Interviewer: This site on thioredoxin mixes greasy side chains with acidic ones, so an antibody must cover the first while finding partners for the second. These are the starting sequences.

Target: MIKVMSPSALEEQTKERALVVFSAPAWCAPCRALKPHVEALSNEVDYPVVDVDIDEAEAIRVMYDVMSVPRIYEFVNGEPVRELKGRTILALRTELAAE

Antibody Fv: VH: EVKLHQSGAELVNPGASVKISCKAPGYTSLVPRMEWVKQRPGHGLEWIGEIDLDENVPNYNEKFKDKATFTADTSSNTAYMQLSSLTSDDSAVYYCAKRRFLYWGQGTTVTVSS VL: DIELTQSPSSMYASLGERVTITCKASQDVGRGVNWFQQKPGKSPKTLIYHASYLMDGVPSRFSGSGSGQDYSLIISSLEFEDMGIYYCLQDKNLPHTFGGGTKLELK

What can we know about the fit?

Designer: Only what is predicted, since every structure and outcome here is computed rather than measured. Numbering is sequential along each chain, and residues without a heavy-chain or light-chain label are the target's.

Interviewer: What about heavy-chain Tyr27 to Arg and Tyr103 to Ile, with light-chain Tyr53 to Leu?

Designer: That trial ranks lower than the start. Light-chain Leu53 lacks the hydroxyl that bonded to Glu58, a plausible cost. In heavy-chain CDR-H1, Arg27 only grazes Val81, where tyrosine rested. Heavy-chain position 103 makes no lasting contact either way.

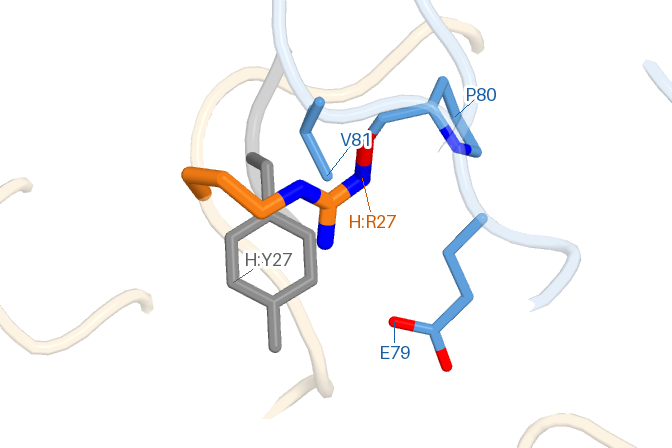
Heavy-chain Tyr27 to Arg near Glu79, Pro80 and Val81, with old side chains gray, new ones orange and target residues blue. In every panel, a dashed line is a polar contact in that particular model; the text goes by what most predictions agree on, which may be fewer bonds.

Interviewer: And heavy-chain Leu30 to Pro with Leu102 to Met?

Designer: The ranking is essentially unchanged, so the starting design stays. Heavy-chain Pro30 keeps Tyr73 and Pro80 but trades Phe22, Tyr64 and a backbone hydrogen bond for Val81 and Arg82. In heavy-chain CDR-H3, Met102 covers Met63 as leucine did.

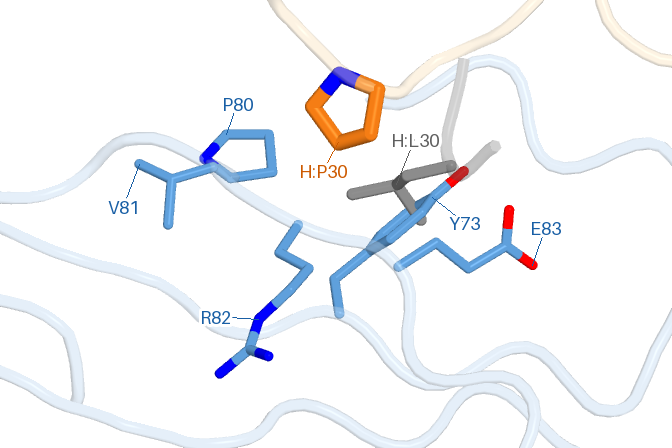
Heavy-chain Leu30 to Pro near Tyr73 and Pro80, with the old binder overlaid on the new pose.

Interviewer: Heavy-chain Thr28 to Asn, Ser29 to Pro and Val31 to Asn?

Designer: These are predicted to improve binding, giving the best design so far. Heavy-chain Asn28 gains contact with Pro80, and heavy-chain Pro29 lies against Tyr73, Pro80, Val81 and Arg82, where serine had little purchase. That added packing may outweigh heavy-chain Asn31's lighter contact with Tyr64 and Asp65.

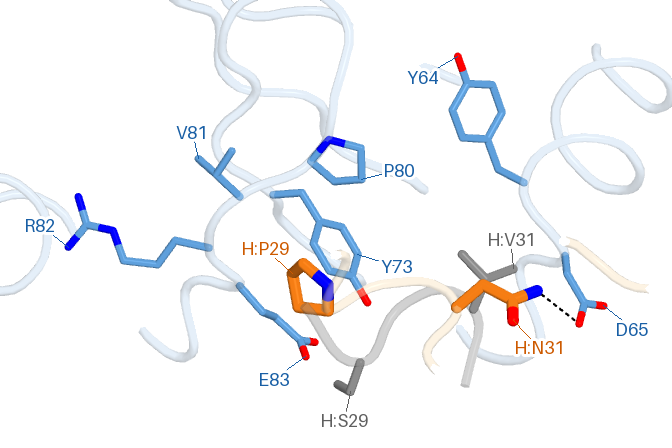
Heavy-chain Ser29 to Pro and Val31 to Asn, with Tyr64, Asp65, Tyr73 and Pro80.

Interviewer: Heavy-chain Leu30 to Ile, with light-chain Tyr49 to Arg and Tyr53 to Ala?

Designer: Predicted binding is badly impaired, and no reliable complex emerges. Heavy-chain Leu30 had nestled among Phe22, Tyr64, Tyr73 and Pro80, while the light-chain tyrosines covered the helix spanning Glu58 to Met63. Both areas change, so the blame cannot be assigned.

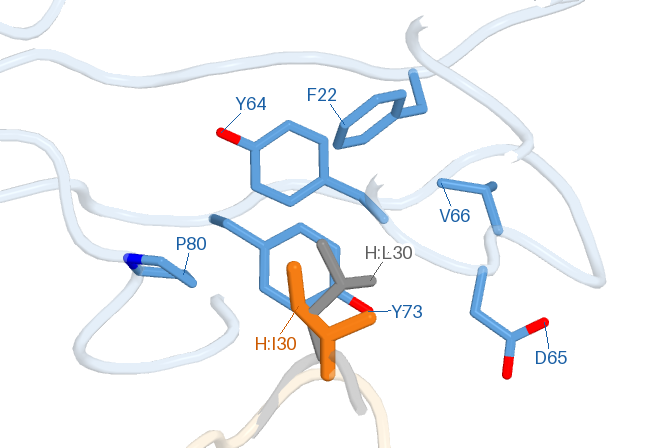
Heavy-chain Leu30 to Ile among Phe22, Tyr64, Tyr73 and Pro80.

Interviewer: Heavy-chain Leu102 to Trp, with light-chain Tyr49 to Ala and Tyr53 to Asp?

Designer: This ranks far lower, with the binder's placement uncertain. Both light-chain rings and their hydrogen bonds disappear. Aspartate may repel Glu58, and tryptophan may crowd Met63.

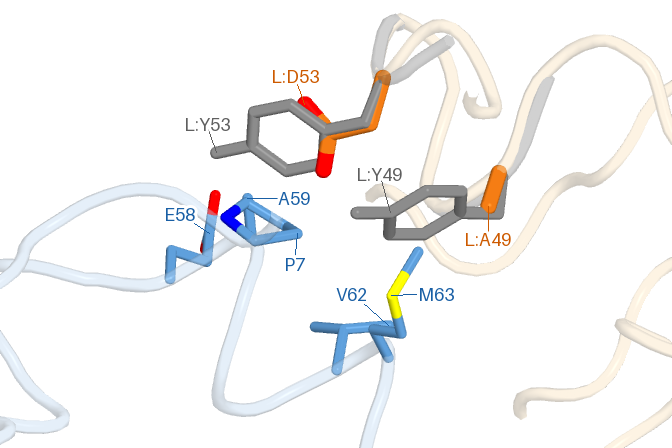
Light-chain Tyr49 to Ala and Tyr53 to Asp near Glu58, Ala59 and Met63, overlaid on the earlier design's pose.

Interviewer: Heavy-chain Arg99 to Glu, with light-chain Tyr53 to Gly?

Designer: The pair is expected to reduce affinity sharply, and yields no trustworthy arrangement. Heavy-chain Arg99 had a salt bridge to Glu79 and a hydrogen bond to Met63's backbone. Reversing its charge probably brings repulsion, while glycine offers Glu58 no side chain.

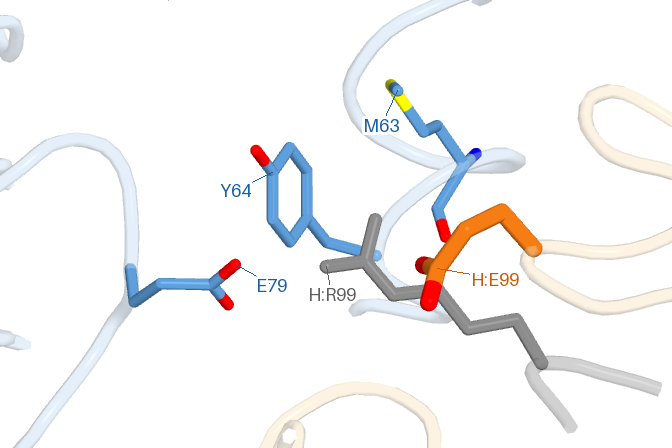
Heavy-chain Arg99 to Glu beside Met63, Tyr64 and Glu79.

Interviewer: Heavy-chain Tyr27 to Thr, with light-chain Gly30 to Ser?

Designer: This ranks higher and becomes the best design so far. The contacts do not explain why. Heavy-chain position 27 only brushes Pro80 and Val81 before and after, light-chain position 30 stays off the target, and heavy-chain Pro29 loses Pro80.

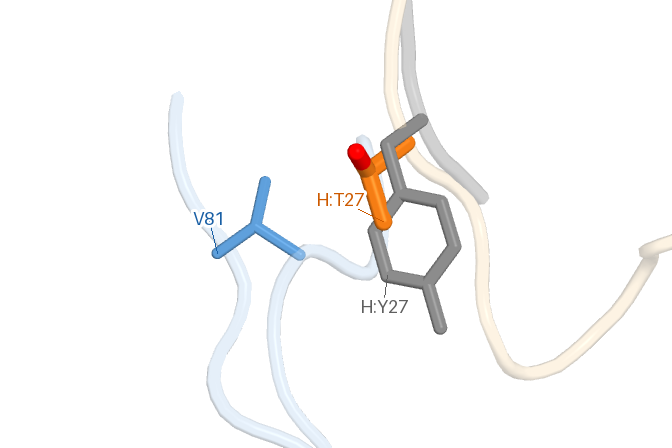
Heavy-chain Tyr27 to Thr near Val81.

Interviewer: Heavy-chain Thr27 to Tyr, Asn28 to Ser and Pro29 to Lys?

Designer: Together they are predicted to be harmful. Heavy-chain Lys29 gains a backbone hydrogen bond with Pro80 but gives up proline's packing against Tyr73, Val81 and Arg82, perhaps a poor exchange. Heavy-chain Ser28 loosens contact with Pro80, and the tyrosine stays peripheral.

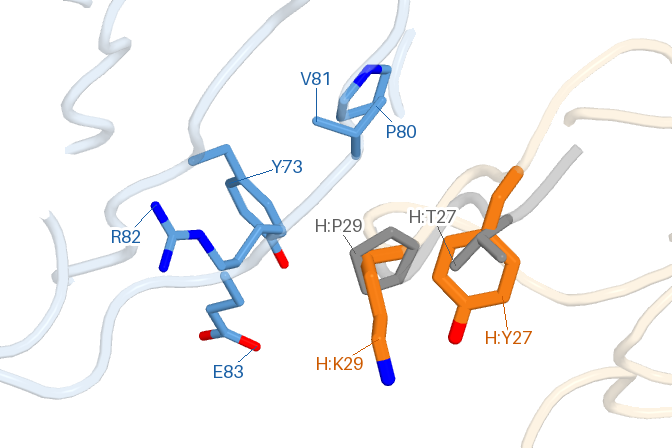
Heavy-chain Pro29 to Lys and Thr27 to Tyr, with Tyr73, Pro80, Val81 and Arg82.

Interviewer: Heavy-chain Thr27 to Tyr with Glu55 to Asp?

Designer: That ranks lower, for no evident reason in the contacts. The tyrosine skims Pro80 and Val81 as threonine did, and heavy-chain position 55, in CDR-H2, remains uninvolved.

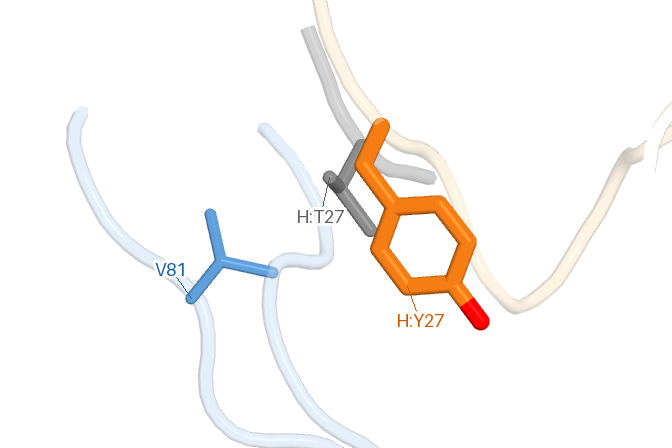
Heavy-chain Thr27 to Tyr near Val81.

Interviewer: Heavy-chain Leu30 to Phe, with light-chain Tyr49 to Asn?

Designer: Expected affinity falls steeply, with no dependable binding geometry. Phenylalanine may be too bulky for leucine's niche. Asparagine probably cannot replace the framework tyrosine, which covered Val62 and Met63 and bonded to Ala59's backbone.

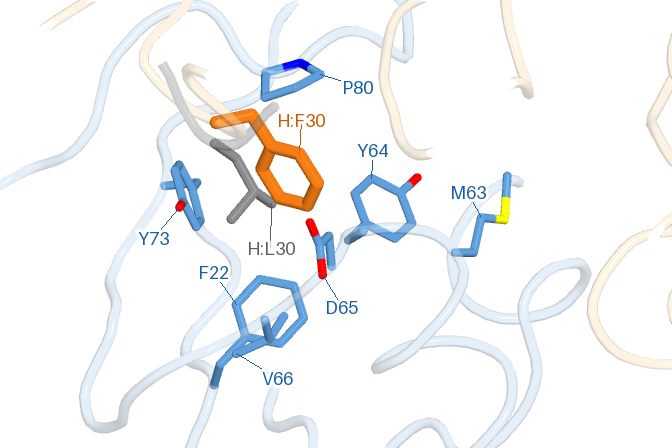
Heavy-chain Leu30 to Phe among Phe22, Tyr64, Tyr73 and Pro80.

Interviewer: Heavy-chain Leu30 to Arg and Asn31 to Gly?

Designer: These are predicted to impair binding severely. Arginine makes none of leucine's contacts, plausibly because charge suits that greasy patch poorly. Glycine loses asparagine's hydrogen bond to Tyr64's backbone, and heavy-chain Asn28 and Pro29 lose packing too.

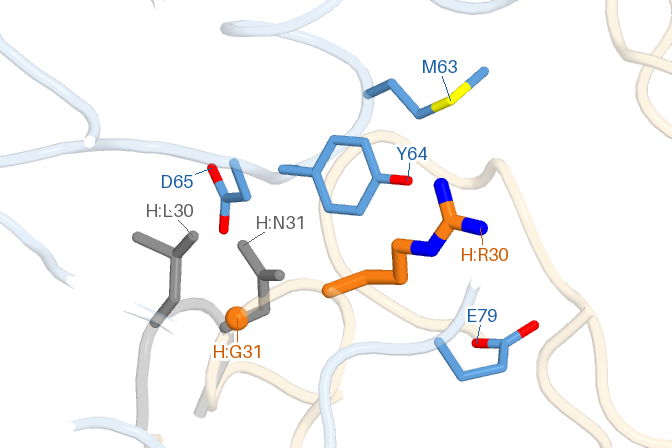
Heavy-chain Leu30 to Arg and Asn31 to Gly near Tyr64 and Asp65, with the old binder overlaid on the new pose.

Interviewer: Heavy-chain Phe101 to Leu, with light-chain Ser52 to Lys?

Designer: The pair is expected to enhance affinity and is now the best design so far. Light-chain Lys52, in CDR-L2, comes just within reach of Glu58, possibly adding charge attraction. Heavy-chain position 101 stays clear of the target, but neighboring heavy-chain Arg100 gains packing against Asp65. Either substitution could be responsible.

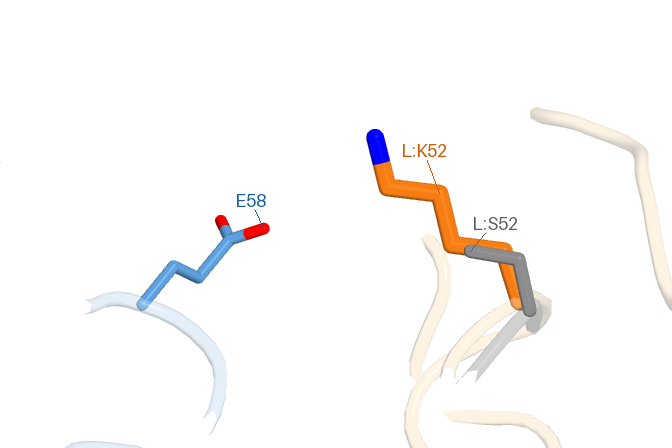
Light-chain Ser52 to Lys near Glu58.

Interviewer: Light-chain Tyr53 to Leu and Met55 to Ile?

Designer: The design ranks much lower. Leucine leaves Glu58 for Met63, while isoleucine, like methionine, hardly meets Met63. Light-chain His50 picks up a hydrogen bond to Glu58, but the heavy chain loses two polar links to Glu79 and its packing against Met63, suggesting a wider shift.

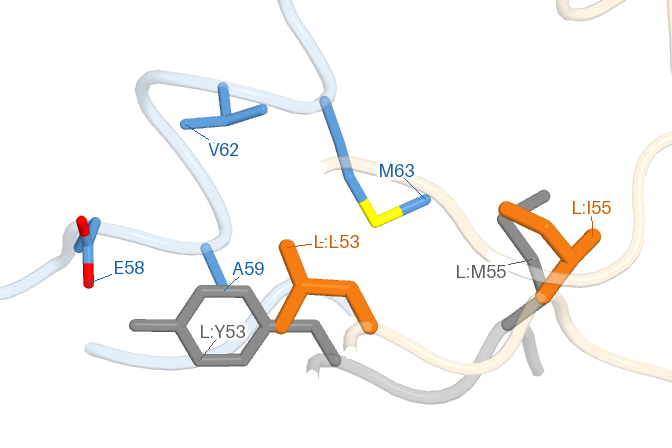
Light-chain Tyr53 to Leu and Met55 to Ile, with Glu58, Ala59, Val62 and Met63.

Interviewer: Heavy-chain Asn28 to Leu and Pro29 to Val, with light-chain Tyr49 to Phe?

Designer: This combination is predicted to be harmful. Valine and phenylalanine preserve the packing, so lost polar contacts are the likelier cause. Gone are heavy-chain Asn28's hydrogen bond to Glu79, the tyrosine's bond to Ala59 and heavy-chain Arg99's salt bridge. Leucine also drops the Pro80 contact.

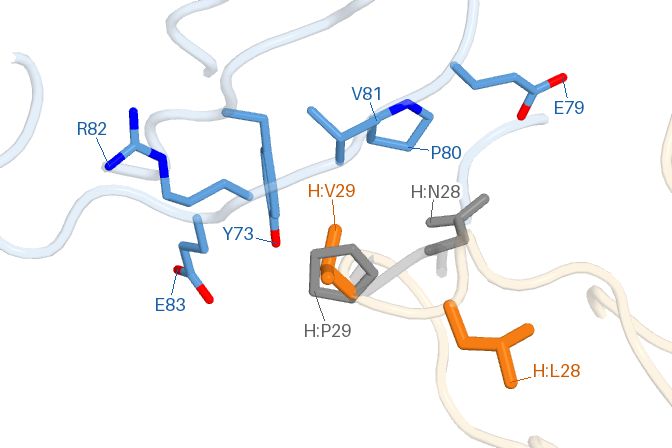
Heavy-chain Pro29 to Val and Asn28 to Leu, with Tyr73, Glu79, Pro80 and Val81.

Interviewer: Heavy-chain Asn31, Arg99 and Arg100, each to Lys?

Designer: Predicted affinity drops substantially. Heavy-chain Lys100 keeps the Asp65 salt bridge, but heavy-chain Lys99 loses the one to Glu79, and heavy-chain Lys31 touches Asp65 instead of bonding to Tyr64's backbone. Positive charge alone seems insufficient.

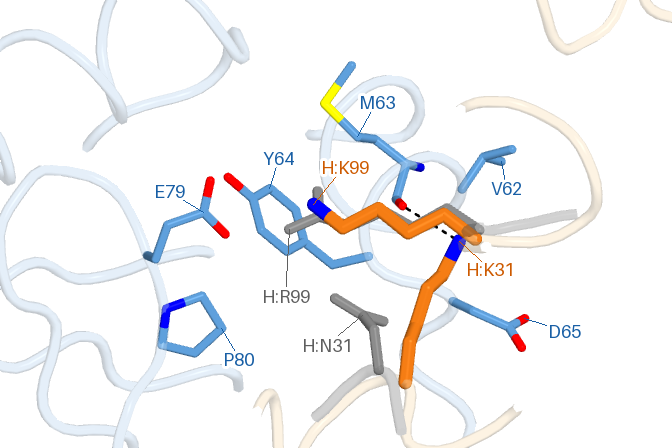
Heavy-chain Arg99 to Lys and Asn31 to Lys, with Tyr64, Asp65 and Glu79.

Interviewer: Which design comes out best overall?

Designer: The one carrying heavy-chain Thr27, Asn28, Pro29, Asn31 and Leu101 with light-chain Ser30 and Lys52. It ranks far higher than the start, with a confidently predicted interface.

Final design: VH: EVKLHQSGAELVNPGASVKISCKAPGTNPLNPRMEWVKQRPGHGLEWIGEIDLDENVPNYNEKFKDKATFTADTSSNTAYMQLSSLTSDDSAVYYCAKRRLLYWGQGTTVTVSS VL: DIELTQSPSSMYASLGERVTITCKASQDVSRGVNWFQQKPGKSPKTLIYHAKYLMDGVPSRFSGSGSGQDYSLIISSLEFEDMGIYYCLQDKNLPHTFGGGTKLELK

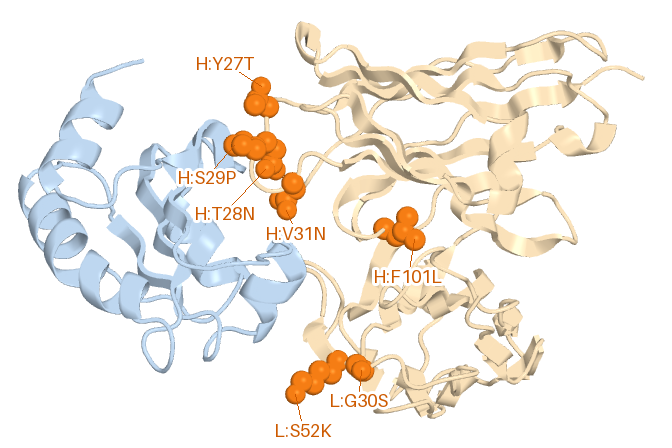
The final complex, with the target pale blue, the binder pale orange and changed side chains as orange spheres.

Interviewer: What does this target want from a binder?

Designer: The predictions favor compact hydrophobic side chains at heavy-chain Pro29 and Leu30, against the patch around Tyr73, and a flexible hydrophobic one at heavy-chain 102, against Met63. They favor heavy-chain Asn28 and Asn31 as hydrogen-bond partners, heavy-chain Arg99 facing Glu79, and positive charges at heavy-chain 100 and light-chain 31, facing Asp65 and Glu58. Light-chain Tyr49 and Tyr53 supply both rings and hydroxyls along the helix.

Because substitutions always come in groups, individual roles remain inferences. Still, the predictions argue against replacing those tyrosines, putting charge or bulk at heavy-chain 30, and introducing acids opposite Glu58 or Glu79.